Q: The target is a phosphotyrosine protein phosphatase I domain-containing protein from Agaricomycetes.

Target sequence: MAPSVLVVCLGNICRSPMGEAVLKHVAKERGLDLTVDSAGTSRYHIGEDPDDRTIAACRKHQVPILHSARQVTEEDYRRFTHILAADEANLRSLQQKKPRNATAEIRLWGSYLDNNPIQDPYYGGTRDFEECYQQCVHLSNAFLDEVVGKESQS

Starting minibinder: KYDKGELEELKEQHKPIDEKLVELGMEPKTIKEFDKVAIKKAKENGLDDIDAEIVKYMSKPETFKAISKKGEKVTEKDVEKFADKFIKLAQ

Here is the predicted structure of the unmutated complex.
């Protein structure tokens, strides 16, 4: 069964919509039709577009991005095969709210590469959003290499 | 309504916020007055201590955004406006 992925950060406006867009793009470049979505652990930004700086970073690299912020639901733990947390606080929140019937594998996204979290670029500038973008590229490749890229199932 | 777990995650995520506001030129005294404004607004709307603390914490990133992205001077009236958004989410 092909993986389906939910990328999660706190607000679902900076890191996770960028991660969603980048993972979709990297997967498409590999010829993979991957289901990817993103959500937040919080409700603070529900209904908002991604942060303008997130949009700008994706646009600079010709990566499409379109998302409306939403909060993680109990159904998400069953609908997705993988839930990728941006940082350790997001991971703790996801585990604390995990329903008994969850089937998704829940990990820090960085655990596929270097165990580093994705730093929240919110208080930073254009450089921090570019670094976040580049990190998302590396993390996307590491995820796909581990989960898909070694061999297709026959 | 917000819960204690949401408050803990928010505190972790926005840990540097007061330091960042000072770097933008805010006096620590003004930050404390803004905190009081947000708390007061939340409690006037019937919110408990946890909800009011979250409203306070979420008002600070809005203040940061207004100063850093728009070059605006932020007033207590602006803080009340920021707080209103998060008060509605608690209700």
């Amino acid at each position: 069964m092909a993986p389906s992925v939910l990328v999660v950060c706190l607000g679902n406006i900076c890191r996770s919509p960028m991660g969603e867009a980048v993972l979709k793009h990297v997967a498409k470049e590999r010829g993979l039709d991957l289901t990817v979505d993103s959500a937040g652990t919080s409700r603070y930004h529900i209904g908002e577009d991604p942060d303008d700086r997130t949009i700008a970073a994706c646009r600079k690299h010709q990566v499409p991005i379109l998302h409306s912020a939403r909060q993680v639901t109990e159904e998400d733990y069953r609908r997705f095969t993988h839930i990728l947390a941006a940082d350790e606080a997001n991971l703790r929140s996801l585990q604390q709210k995990k329903p008994r019937n969850a089937t998704a594998e829940i990990r820090l996204w960085g655990s596929y590469l270097d165990n580093n979290p994705i730093q929240d670029p919110y208080y930073g500038g254009t450089r921090d959003f570019e670094e976040c973008y580049q990190q998302c590229v590396h993390l996307s490749n590491a995820f796909l290499d581990e989960v898909v890229g070694k061999e297709s199932q026959s | 309504k917000y819960d204690k777990g949401e408050l803990e995650e928010l505190k972790e995520q926005h840990k540097p916020i007061d330091e960042k506001l000072v770097e933008l030129g805010m006096e620590p005294k003004t930050i404390k007055e803004f905190d009081k404004v947000a708390i007061k607004k939340a409690k006037e709307n019937g919110l408990d201590d946890i909800d009011a603390e979250i409203v306070k914490y979420m008002s600070k990133p809005e203040t940061f955004k207004a100063i850093s992205k728009k070059g605006e001077k932020v007033t207590e009236k602006d803080v009340e406006k920021f707080a209103d958004k998060f008060i509605k989410l608690a209700q």

A: All structures and binding effects here are computed, not measured.

Q: What does E6K, in the binder's first helix, do?

A: It is predicted to be harmful. Glu6 forms a salt bridge with the target's Arg43, so lysine probably turns attraction into repulsion, though this design cannot be placed reliably on the target. The starting design remains the reference, the best so far.

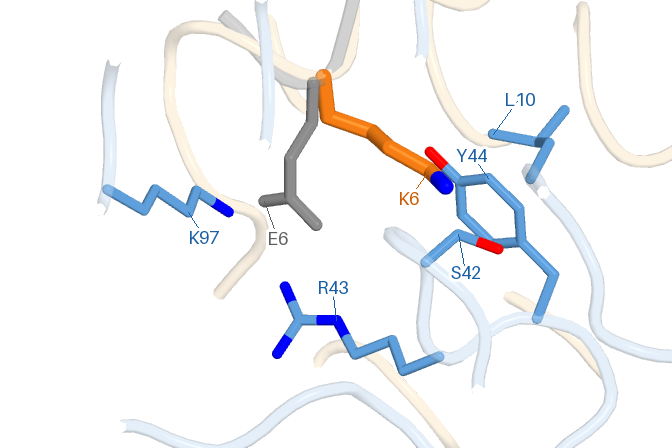
E6K on the earlier pose near target Arg43 and Tyr44, with the old side chain gray, the new one orange and target residues blue. These views use one predicted model apiece and draw its polar contacts as dashes; the description keeps to bonds found in a majority of the models.

Q: And Q13R, further along that helix?

A: The change is predicted to be harmless, with no clear gain, and is not kept. Gln13 touches target Leu10 and hydrogen-bonds to Asp120. Arginine retains the Leu10 contact, reaches target Tyr122 and pairs with Asp120, but also approaches the target's positive Arg15. Attraction and repulsion may cancel.

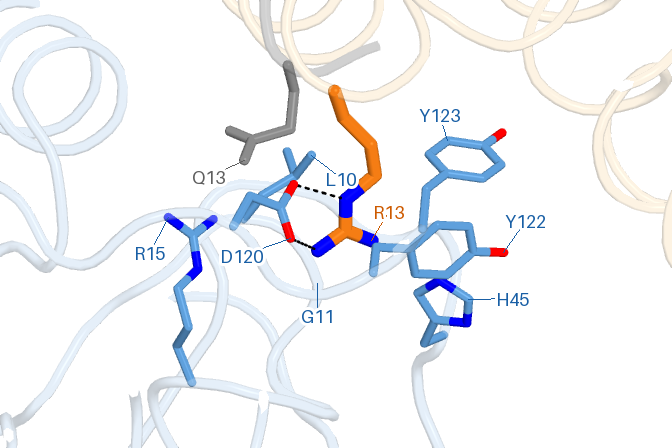
Q13R among target Leu10, Arg15, Asp120 and Tyr122.

Q: What about E6D, K20R and L89E together?

A: This design is predicted to bind worse. In the reference, Glu6 pairs with target Arg43, Lys20 lies against target Tyr123, and Leu89, in the fourth helix, rests on target Tyr44. A shorter acid or a charge beside that ring could be responsible, but the new contacts are uncertain.

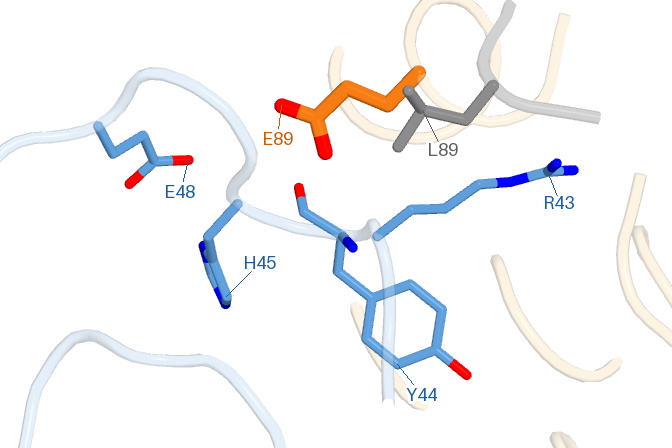
L89E beside target Arg43, Tyr44 and Glu48.

Q: How do E9K, Q13L and P16A fare in the first helix?

A: They are expected to reduce affinity, and no dependable pose emerges. Glu9 hydrogen-bonds to the target's Thr41, Asn90 and Ser93, while Pro16 only grazes target Tyr123. Lysine cannot accept those bonds, and leucine cannot replace Gln13's bond to target Asp120, so lost polar contacts are a plausible cause.

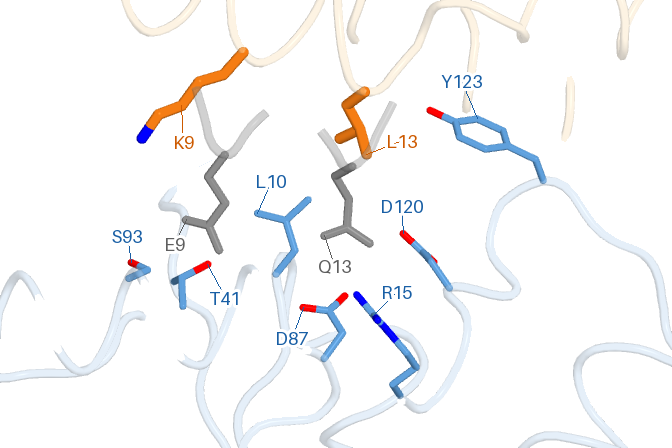
Q13L and E9K near target Leu10, Thr41, Ser93 and Asp120.

Q: What does I17Y do on its own?

A: The modelled interface deteriorates. Ile17, in the first helix, sits against target Tyr123. The larger tyrosine may not fit there, although its placement is too uncertain to show a clash.

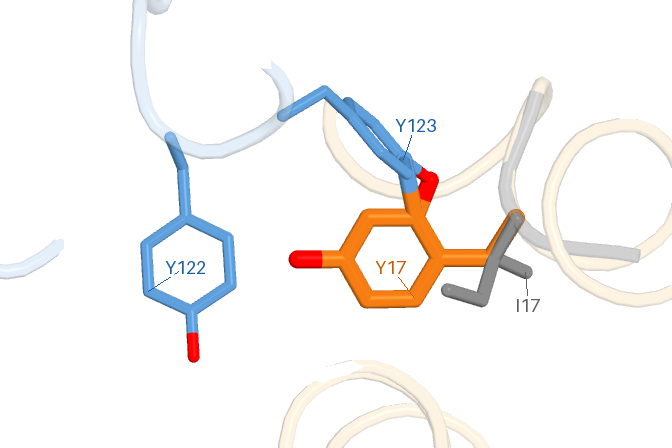
I17Y beside target Tyr122 and Tyr123.

Q: And E12V with L89D?

A: The pair is predicted to be harmful, leaving the binding mode unclear. Binder Glu12 touches target Ala89 and forms a salt bridge with Arg92, which valine cannot make. Aspartate replaces the hydrophobic leucine that meets target Tyr44. Either loss could matter.

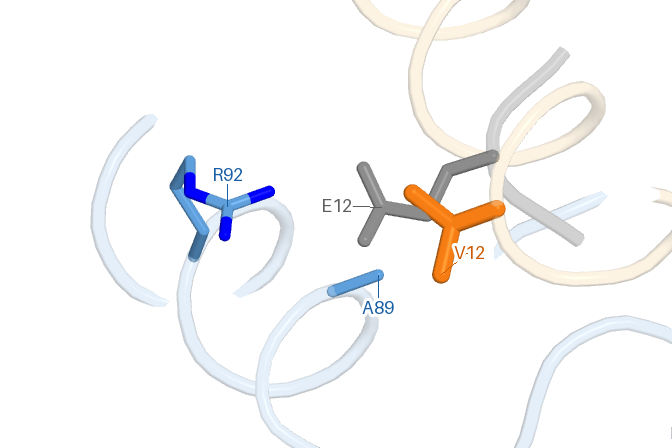
E12V next to target Ala89 and Arg92.

Q: What happens with L10M in the first helix?

A: Predicted binding is about the same. The binder's Leu10 only brushes target Tyr44, whereas methionine lies against it more fully. That contact brings no evident benefit, so the starting design is still the reference.

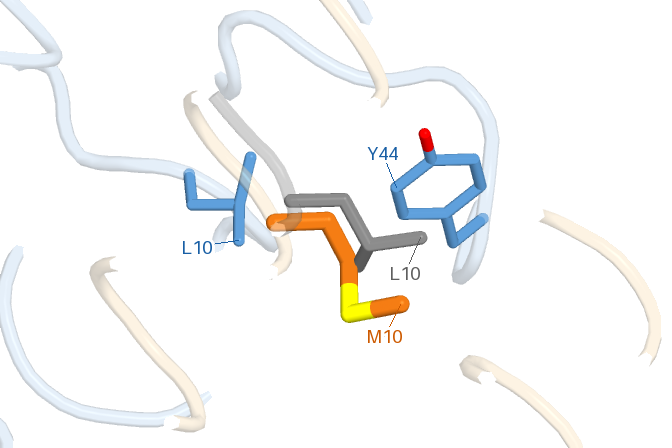
L10M with target Leu10 and Tyr44.

Q: What about P61Q, in the third helix?

A: It is predicted to be helpful and enters the reference. Pro61 contacts target Tyr122 and hydrogen-bonds to it through the backbone. Glutamine gives up that bond, stays against the ring and hydrogen-bonds to target His45. Reaching both residues may explain the gain.

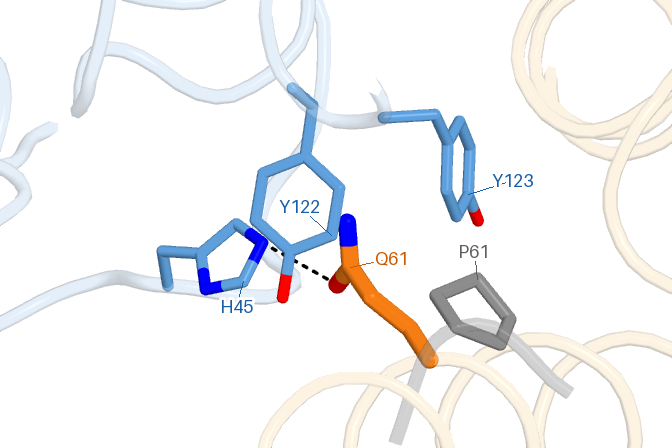
P61Q near target His45, Tyr122 and Tyr123.

Q: And K65Y, a turn further along?

A: Expected affinity is essentially unchanged, and the reference keeps Lys65. Lysine and tyrosine both merely skim target Tyr122, so the new ring seems to add little. Elsewhere, binder Glu12 picks up contact with target Ala89.

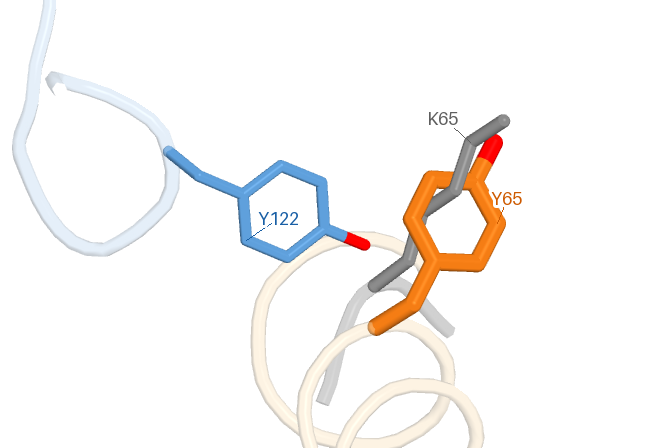
K65Y beside target Tyr122.

Q: How does H14L fare, back in the first helix?

A: The modelled interface improves, and this design becomes the reference. The local contacts do not explain why: His14 touches and hydrogen-bonds to target Tyr123, while leucine hardly reaches it. The benefit may be indirect, as binder Gln13 gains a hydrogen bond to target Arg15 and binder Glu12 settles against target Ala89.

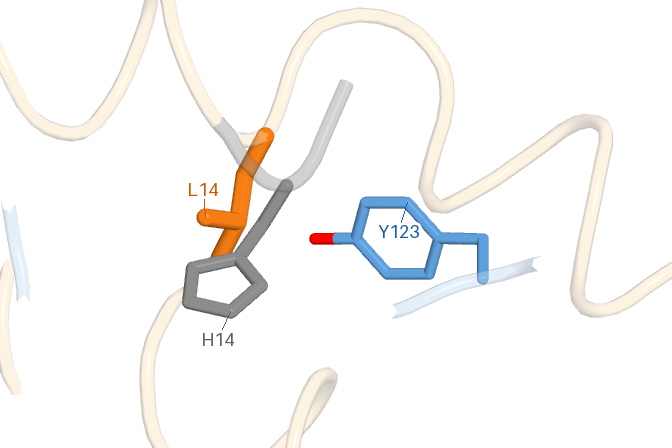
H14L beside target Tyr123.

Q: What comes of combining Q13N, L14Q and T30A?

A: The design is predicted to bind far better, and all three changes carry forward. In the outgoing reference, Gln13 hydrogen-bonds to target Arg15 and Asp87. The shorter Asn13 bonds to target Asp120 instead, still touching target Leu10. Gln14 restores a hydrogen bond to target Tyr123, although binder Pro16 loses contact with that ring. Position 30, in the second helix, has no lasting target contact either way. The two amides may suit this polar patch better, but no single change can take the credit.

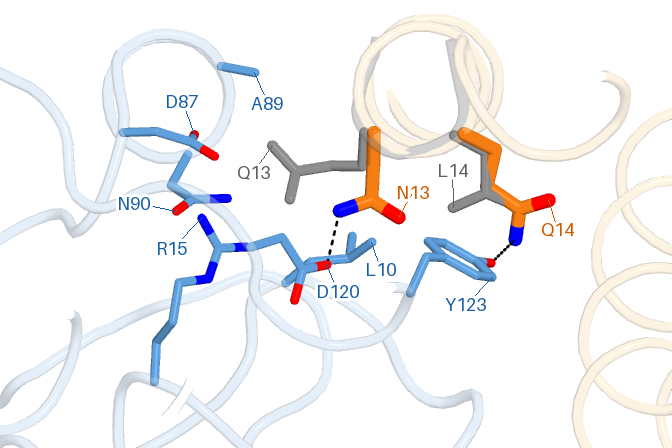
Q13N and L14Q among target Leu10, Arg15, Asp87, Asp120 and Tyr123.

Q: And P28K with Q61F?

A: Together they are expected to enhance affinity, giving a new reference. Gln61, by now hydrogen-bonded to target His45 and Tyr123, gives way to a phenylalanine that lies against His45 and keeps the Tyr122 contact. Binder Pro16 also returns to target Tyr123. Aromatic packing plausibly outweighs the lost bonds, though P28K, in the second helix and without steady target contact, may contribute.

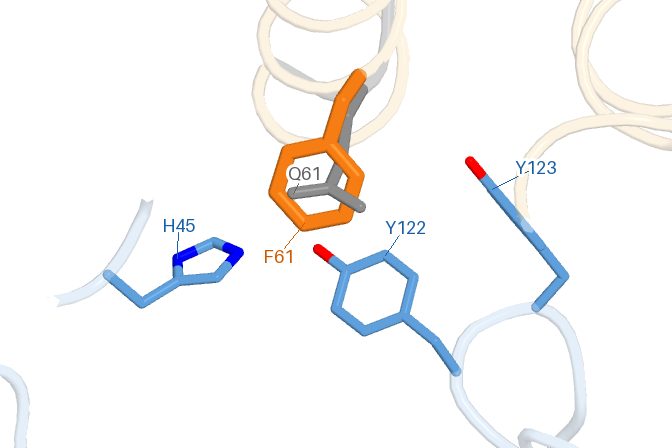
Q61F near target His45, Tyr122 and Tyr123.

Q: What do E9A, F61M and L89W do?

A: The modelled interface deteriorates sharply, and the binder shifts. Ala9 touches target Glu88 and Ala89 but lacks the glutamate's hydrogen bonds. Met61 keeps target Tyr122 and loses His45. Trp89 retains the leucine's backbone bond to target Arg43 and adds contact with Tyr44. Despite some new contacts along the first helix, binder Tyr2 leaves target Arg43 and Tyr44, and binder Asp3 loses its salt bridge to target Lys97. Removing Glu9 may release an anchor.

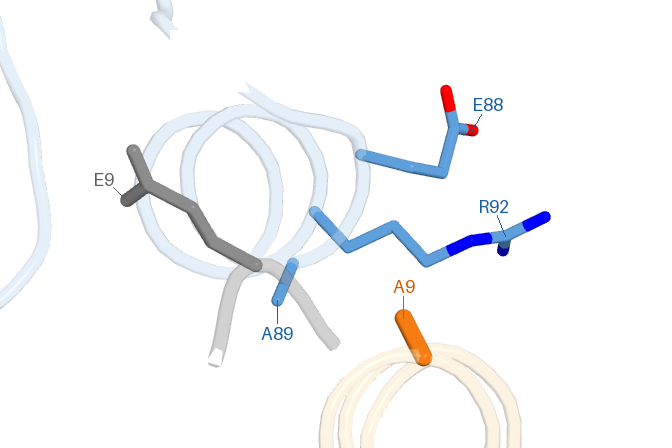
E9A near target Glu88, Ala89 and Arg92, with the old binder laid onto the new pose.

Q: What about E9K paired with I50S?

A: This design is predicted to bind far worse than the reference and has no trustworthy pose. Reversing Glu9's charge probably disrupts its bonds to target Thr41, Asn90 and Ser93. Ile50 makes no persistent target contact, but serine there could unsettle the binder's third helix.

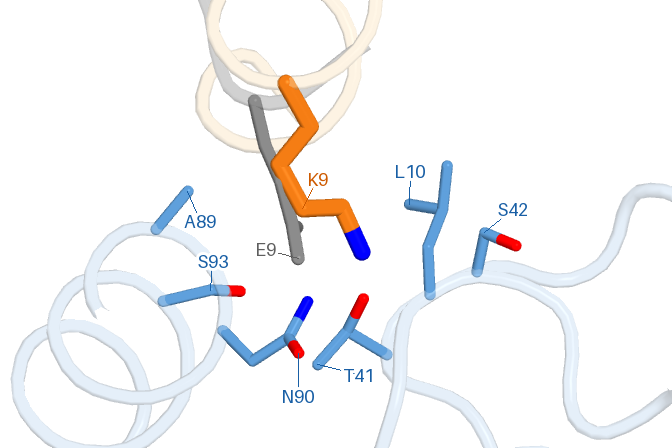
E9K on the earlier pose among target Thr41, Asn90 and Ser93.

Q: And E9V, M58Y and L89D?

A: They are expected to reduce affinity greatly, and the new contacts cannot be assigned. Valine cannot reproduce Glu9's hydrogen bonds, and tyrosine may crowd target Tyr44 where the third helix's Met58 rests. Aspartate adds a charge where Leu89's backbone bonds to target Arg43. Their separate effects are unknown.

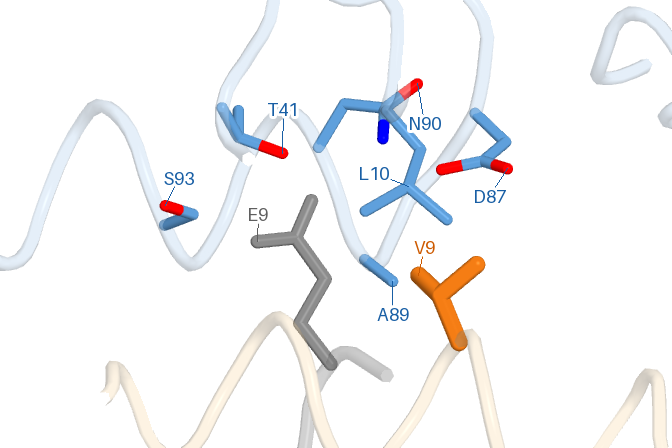
E9V among target Leu10, Thr41, Asn90 and Ser93.

Q: Which design comes out best overall?

A: The one carrying Q13N, H14Q, P28K, T30A and P61F relative to the start. It is predicted to bind far better than the starting design, with a confidently modelled interface.

Final sequence: KYDKGELEELKENQKPIDEKLVELGMEKKAIKEFDKVAIKKAKENGLDDIDAEIVKYMSKFETFKAISKKGEKVTEKDVEKFADKFIKLAQ

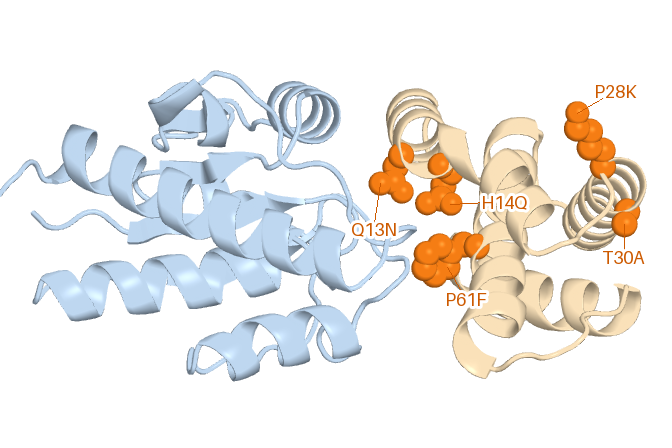
The final complex, with the target pale blue, the binder pale orange and side chains that differ from the start as orange spheres.

Q: What does this target want from a binder?

A: The predictions favor a polar first-helix face: Glu9 bonding to target Thr41, Asn90 and Ser93, Glu12 pairing with target Arg92, and the amides Asn13 and Gln14 reaching target Asp120 and Tyr123.

They also favor nonpolar cover for the target's rings. Binder Tyr2, Leu10, Ile54, Met58 and Phe86 surround target Tyr44, while binder Pro16, Ile17, Phe64 and the long chain of Lys20 meet target Tyr123. Position 61 does best spanning target His45 and Tyr122, as phenylalanine does. Binder Asp3, Lys69 and Lys85 add salt bridges to target Lys97, Asp51 and Glu48, respectively.

The predictions disfavor lysine at binder position 6 and tyrosine at 17. Every design that replaces Glu9 or Leu89 is also predicted to bind worse, so both are best kept, although neither is ever changed alone.